Biochemist: The target is DhaL, the ADP-binding subunit of PEP-dependent dihydroxyacetone kinase from Petrotoga: MSCFGVKELAELLQSAVDSIQKIGGAKQGDKTLLDALIPAVLSLKISADAGVALSVAVRKSAQASTFGAEQTKYIVATRGRASYLGERSLQFPDAGATAIGIIFTQIANDIFQNSDGN

The starting design is a 63-residue minibinder: SIRRLIALIRLLKATAKFKEENGPDITDEKRDKFAEDFFERANITDEEVRKAAEDIIKDILSL

Folding the sequences together gives this model.
């Protein structure tokens, strides 16, 4: 195969997640950007197994990342200085996770729009 | 395009490496220099994208 596929993209994104986890030990559920990235990786893996076209796979992963980012508003920050905020950290999504969702959504929209205009 | 998604993946990995190499004492100036250098190399000029990327960088560096 000479084309870059959904499986390869999932593997690349997974390797980025692995690199981030190694530097701090953060996991899904800790109110970080991983809360958006890990759902995005899982979505890409499911799409690869299902044979979904790349443009559709990226759109689904953007939706997964945005959902994951929104779920962080229900997580009380428990690390470092954030634990000082306690329950006041609720109702605010993690900024890094939100940024992941924004970028993935813009990329998904760009791929969709350019499929007609290329 | 797929190139933009690959650029995001590269940002994530480069930022993790940057934190690993520079330890816990990364100043705002050093962080901002890293970000600007990355944006220049990747030809990232969209301000909304840059602002989102800066939030991502800050999140990783605070882990």
């Amino acid at each position: 195969m000479s084309c870059f596929g959904v499986k390869e993209l999932a593997e690349l994104l997974q390797s980025a997640v692995d690199s981030i986890q190694k530097i701090g030990g953060a996991k899904q559920g800790d109110k970080t950007l991983l809360d958006a990235l890990i759902p995005a990786v899982l979505s890409l893996k499911i799409s690869a197994d299902a044979g979904v076209a790349l443009s559709v796979a990226v759109r689904k992963s953007a939706q997964a990342s945005t959902f994951g980012a929104e779920q962080t508003k229900y997580i009380v920050a428990t690390r470092g200085r954030a634990s000082y905020l306690g329950e006041r950290s609720l109702q605010f999504p993690d900024a890094g996770a939100t940024a992941i969702g924004i970028i993935f959504t813009q990329i998904a929209n760009d791929i969709f729009q350019n499929s007609d205009g290329n | 395009s797929i190139r933009r998604l690959i650029a995001l993946i590269r940002l994530l990995k480069a930022t993790a490496k940057f934190k690993e190499e520079n330890g816990p004492d990364i100043t705002d100036e050093k962080r901002d220099k890293f970000a600007e250098d990355f944006f220049e190399r990747a030809n990232i000029t969209d301000e909304e994208v840059r602002k989102a990327a800066e939030d991502i960088i800050k999140d990783i560096l605070s882990l």

Where does it sit?

Structural biologist: On a largely helical, hydrophobic face. Binder helix 1 lies along target L9, L13, A16, I20, F104 and I107. Helix 3 covers target A95, A99 and I100, and the binder's C-terminus lies near target T32. All structures and binding effects here are computed, not measured.

Biochemist: Does mutating the binder with R4P, K19R and E48V weaken predicted binding?

Structural biologist: No, it strengthens it, and this becomes the running best. P4 still rests on target I107, and R19 on target I23. V48 gives up glutamate's hydrogen bond to target Q106 and only grazes that residue and I102. Binder S1 also loses its backbone hydrogen bond to target D110, while binder L63 gains target A26. Those hydrogen bonds seem dispensable, but no single mutation can take the credit.

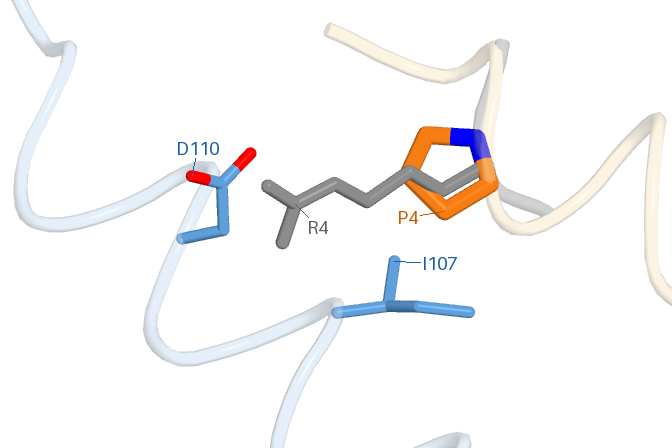
R4P beside target I107 and D110, with the old side chain gray, the new one orange and target residues blue. These views use one predicted model apiece and draw its polar contacts as dashes; only those that persist from model to model count as bonds in the text.

Biochemist: We are choosing designs to keep, so should A16V with D59S bind worse than the running best?

Structural biologist: No, it is predicted to bind about the same, so we keep neither mutation. V16 adds target I23 to alanine's contacts with S19 and I20. S59 loses aspartate's hydrogen bond to the backbone of target L33, but removes a negative charge near target D94. Those effects may cancel.

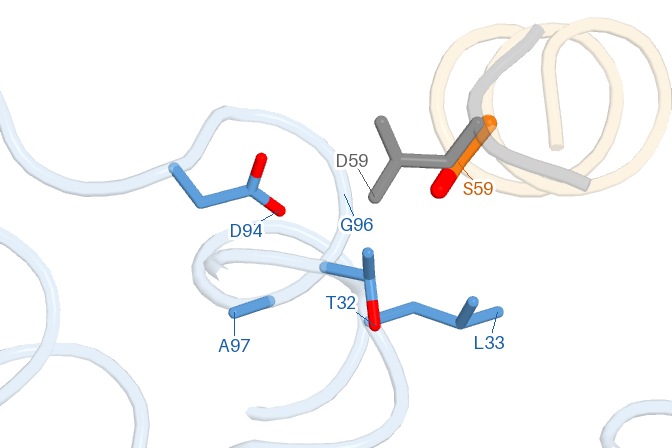
D59S with target L33, D94 and G96.

Biochemist: What would you expect from I2L, R19Y and V48E?

Structural biologist: Expect weaker binding, likely. L2 still meets target F4 and L54, and Y19 still meets target I23. E48 recovers the hydrogen bond to target Q106, evidently not enough to carry the design. Binder R31 also approaches target R81, a possible repulsion, but the cause is unclear.

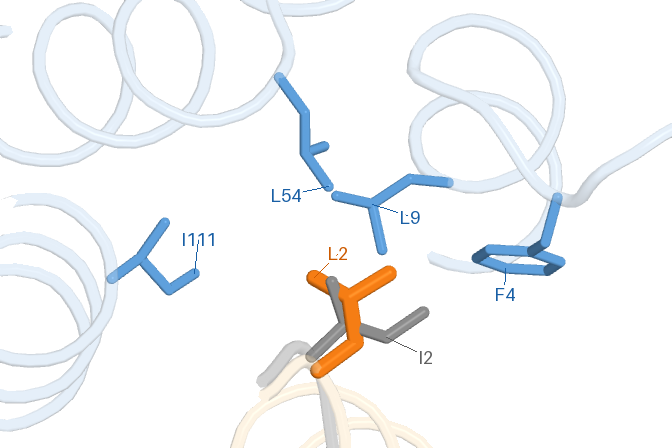
I2L with target F4, L9 and L54.

Biochemist: Briefly, how do L5K and I56N change binding?

Structural biologist: They erode it in the prediction. K5 leaves target L9 and F104 to form a salt bridge with target D110. N56 hydrogen-bonds to the backbone of target G96 and keeps I100, but loses A99. The new polar bonds probably fail to repay the lost hydrophobic packing.

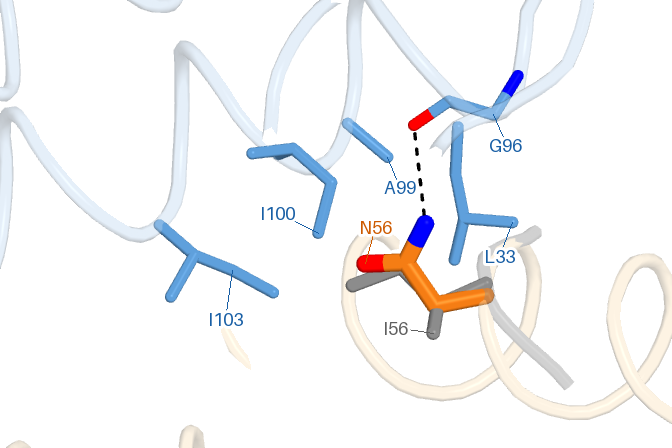
I56N with target L33, G96, A99 and I100.

Biochemist: With L8M, E20D and D55S, would binding suffer?

Structural biologist: Yes, predicted binding would suffer. M8 keeps leucine's partners, target I103 and F104. The shorter D20 loses a faint touch on target I23, and S55 only brushes target A95, where aspartate packs. These small changes don't single out a cause.

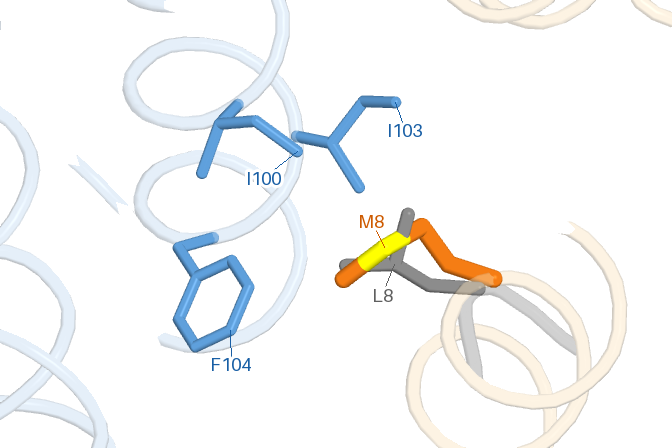
L8M with target I100, I103 and F104.

Biochemist: Does I2L with D59S weaken binding?

Structural biologist: No, modelled binding looks unaffected, and the running best stays. Leucine covers target F4 and L54 as isoleucine does. S59 again sheds both the hydrogen bond to target L33 and the like charge near D94, suggesting that aspartate is not essential here.

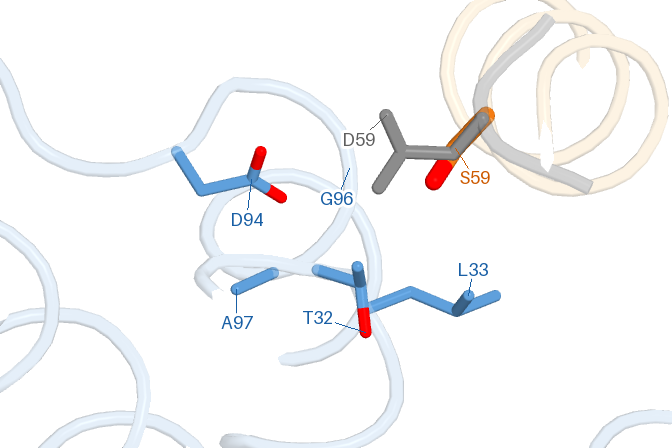
D59S with target T32, L33 and D94.

Biochemist: Should a design with P24G, A52H and S62A bind worse than the running best?

Structural biologist: No, about the same by prediction, so we pass on it. Binder loop position 24 has no lasting contact either way. H52 adds target I102 to A99 and I103, and A62 settles against target G80, but binder L8 loses target I103. There seems to be room at 52, with no evident reward for filling it.

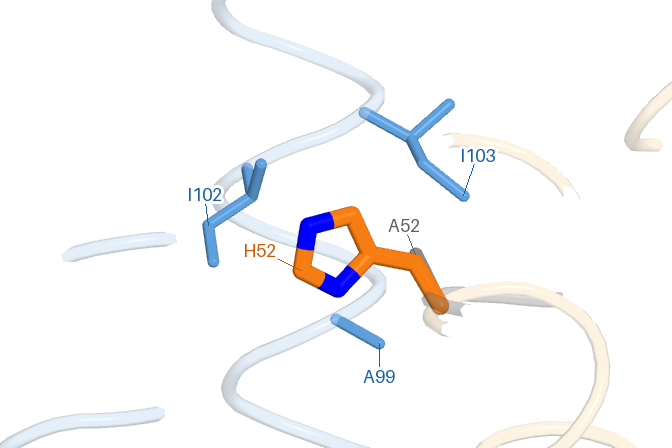
A52H with target A99, I102 and I103.

Biochemist: What would you expect from I2L with D55F?

Structural biologist: Expect roughly unchanged binding, so neither is carried forward. L2 keeps target F4 and L54. F55 lies against target A95 just as aspartate does, so the ring finds no new partner.

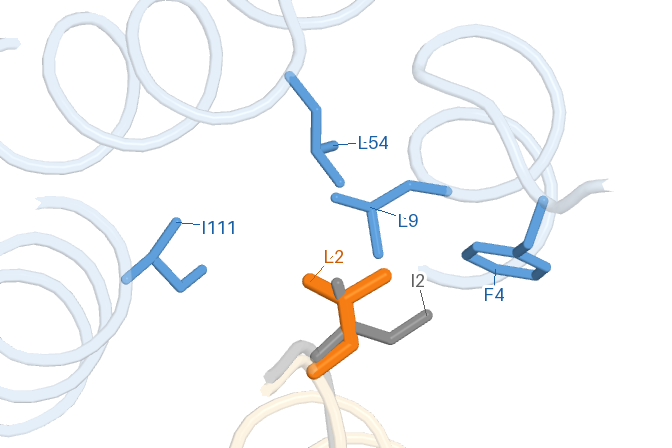
I2L with target F4, L54 and I111.

Biochemist: What do L8F and R19K do?

Structural biologist: They erode computed binding. F8 adds target I100 to I103 and F104, and K19 stays on target I23. However, binder L12 loses target I20, and binder D55 loses target A95. The ring may shift the helices, though the lysine could also contribute.

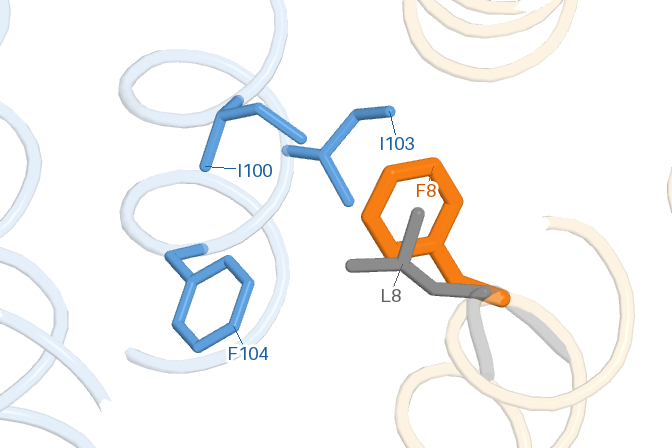
L8F with target I100, I103 and F104.

Biochemist: If L5M and L63I are made, does binding suffer?

Structural biologist: No, it is predicted to improve, and this is the new running best. M5 keeps target L9, F104 and I107 and also reaches L13, plausibly because its long, flexible chain fits between them. I63 keeps target A26 and trades polar T32 for hydrophobic I23. Either mutation, or both, could be responsible.

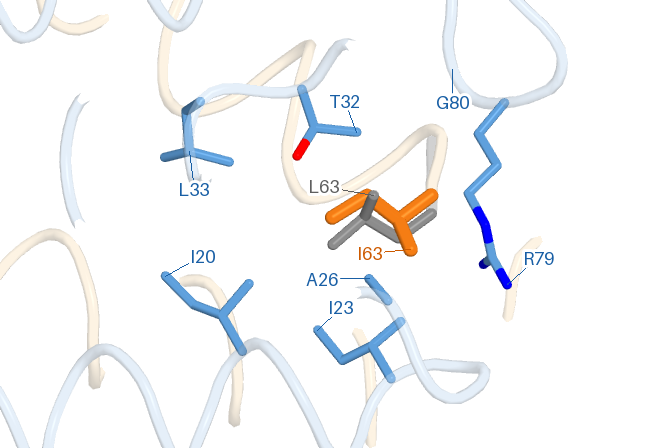
L63I with target I23, A26 and T32.

Biochemist: Do M5L, L12W and V48L weaken binding?

Structural biologist: Yes, the predicted loss is large. L5 gives up target L13, while L48 packs against target Q106. W12 keeps target L37 but leaves A16 and I20 for L13, I100, I103 and F104. Binder I2, L8 and D55 all lose contacts, so I suspect the bulky indole disturbs how the binder seats.

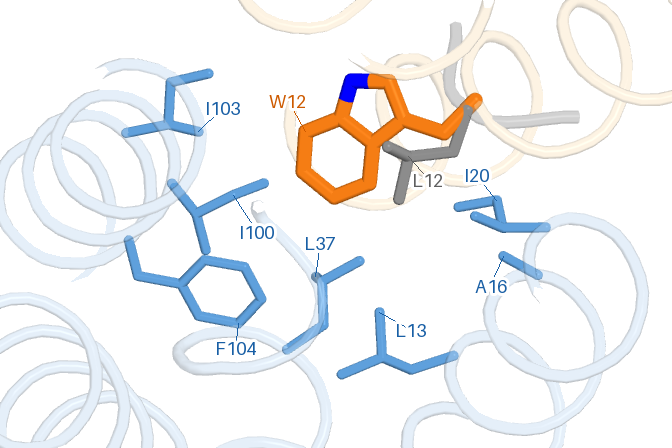
L12W with target A16, I20, L37 and F104.

Biochemist: Should M5F, V48N and I63Y bind worse than the running best?

Structural biologist: Yes, far worse in the prediction. F5 adds target V58, and N48 has no stable contact. Y63 leaves target I23, reaches I20 and T32, and hydrogen-bonds to the L33 backbone. Binder D59 loses its own bond to that backbone, and binder L12 loses target L37. The rings may be displacing well-placed neighbors.

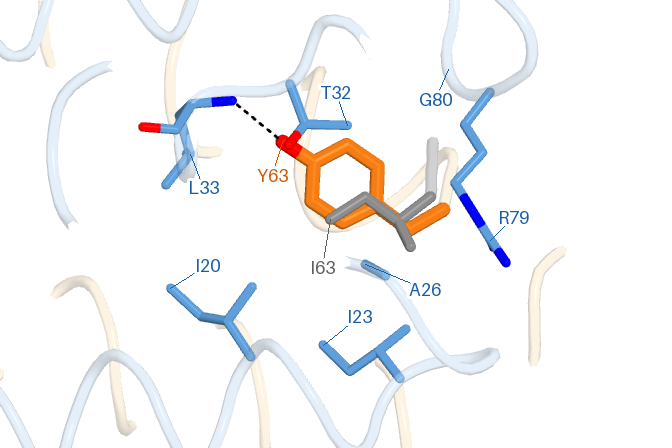
I63Y with target I20, A26, T32 and L33.

Biochemist: What would you expect from L8D with V48I?

Structural biologist: Expect weaker binding, likely. I48 skims target I102 and Q106 just as valine does. D8 loses target F104 and puts a carboxylate against hydrophobic I103, where shedding water is costly, making it the likelier cause. Binder M5 also loses target L13, and binder I63 loses target I23.

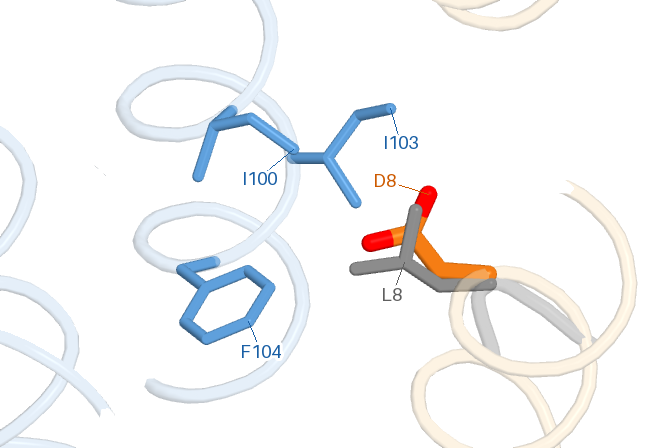
L8D with target I100, I103 and F104.

Biochemist: Briefly, how do I9F and I56K change binding?

Structural biologist: They erode predicted binding. F9 adds target L9 and F104 to L12 and L13, but binder M5, L8 and L12 each lose a partner, hinting at crowding. K56 abandons target A99 and I100 for a hydrogen bond to the G96 backbone. As with asparagine, that looks a poor trade on a nonpolar patch.

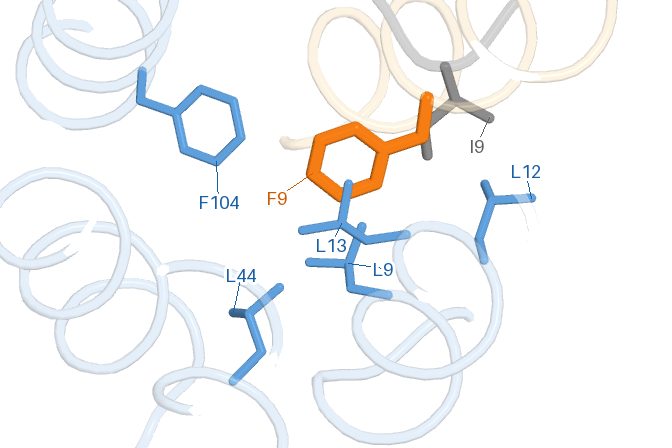
I9F with target L9, L12, L13 and F104.

Biochemist: With I2Y, K13W and I56M, would binding suffer?

Structural biologist: Yes, in the model it would. Y2 touches target L54 as well as F4. W13 stays on target A16 but loses lysine's hydrogen bond to S15. M56 keeps target I100 and loses A99, so hydrophobicity alone may not replace isoleucine's shape. The blame could be shared.

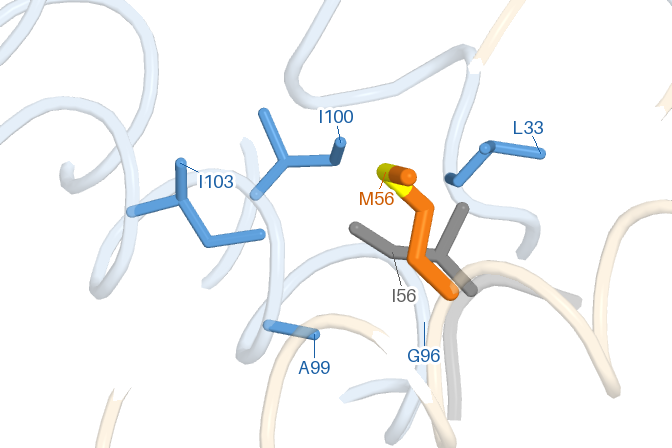
I56M with target G96, A99 and I100.

Biochemist: Does K58D with S62N weaken binding?

Structural biologist: No, computed binding looks unaffected, and we keep the running best. K58 has no lasting contact, and D58 only grazes target R81 despite their opposite charges. N62 retains serine's hydrogen bond with target G80, which joins the backbones and so needs no particular side chain.

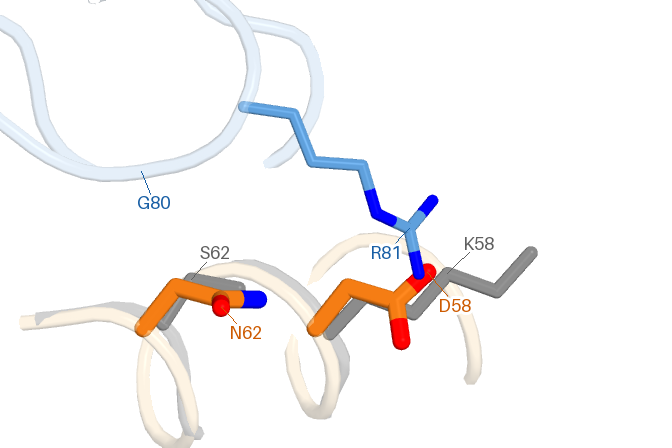
S62N and K58D with target G80 and R81.

Biochemist: Should I6D, L12D and I60L bind worse than the running best?

Structural biologist: Yes, far worse by prediction, and the binder can't be placed reliably, so there are no new contacts to read. In the running best, I6 meets target F4, L12 meets target A16, I20 and L37, and I60 meets target I20 and L33. Putting aspartates on those oily surfaces probably matters more than the conservative I60L.

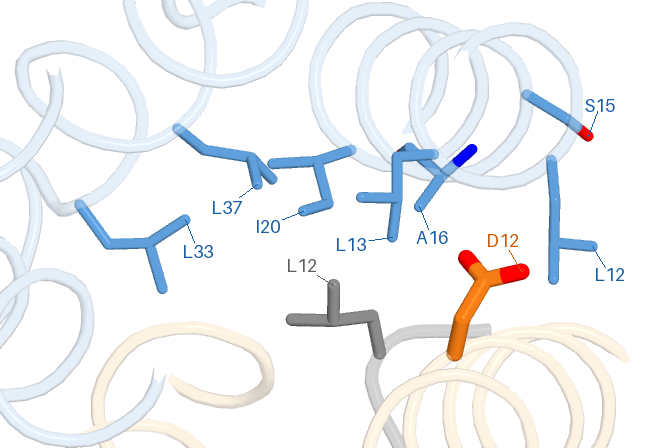
L12D with target A16, I20 and L37.

Biochemist: What would you expect from V48E, S62N and I63P?

Structural biologist: Expect weaker binding, probably. E48 only brushes target Q106. P63 loses target I23 and A26, N62 loses target G80, and binder L12 loses target L37. Since N62 holds G80 when I63 is present, proline may be what pulls the tail away.

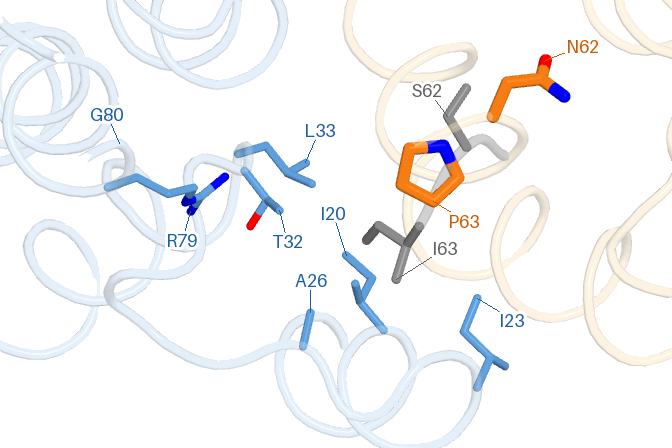
I63P and S62N with target I23, A26 and G80.

Biochemist: Which design comes out best overall?

Structural biologist: The one carrying R4P, L5M, K19R, E48V and L63I. It has a confidently modelled interface and is predicted to bind better than the start: SIRPMIALIRLLKATAKFREENGPDITDEKRDKFAEDFFERANITDEVVRKAAEDIIKDILSI

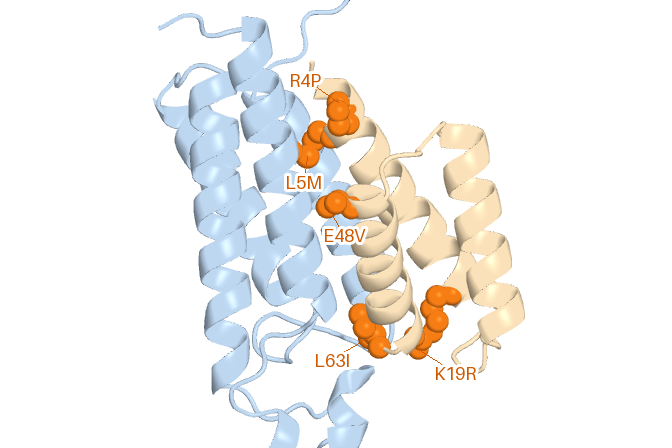
The whole final complex, with the target pale blue, the binder pale orange and side chains that differ from the start as orange spheres.

Biochemist: So what does this target want from a binder?

Structural biologist: The predictions favor well-fitted aliphatic side chains, though every mutation comes in a group, so individual preferences are inferences. On helix 1, that means methionine at 5 against target L9, L13, F104 and I107; leucine at 8 against target I103 and F104; isoleucine at 9 against target L12 and L13; and leucine at 12 against target A16, I20 and L37. Binder I2 and I6 cover target F4, and K13 supplies a hydrogen bond to target S15.

Along helix 3 and the tail, they favor isoleucine at 56 on target A99 and I100, at 60 on target I20 and L33, and at 63 on target I23 and A26. Binder positions 52, 58, 59 and 62 look more tolerant.

Avoid charged or polar residues at binder 5, 6, 8, 12 and 56, even when they offer a hydrogen bond or salt bridge. Be wary of aromatic rings at 5, 8, 9, 12 and 63, and of proline at 63. Designs with those rings gain some contacts but lose others, and all are predicted to bind worse.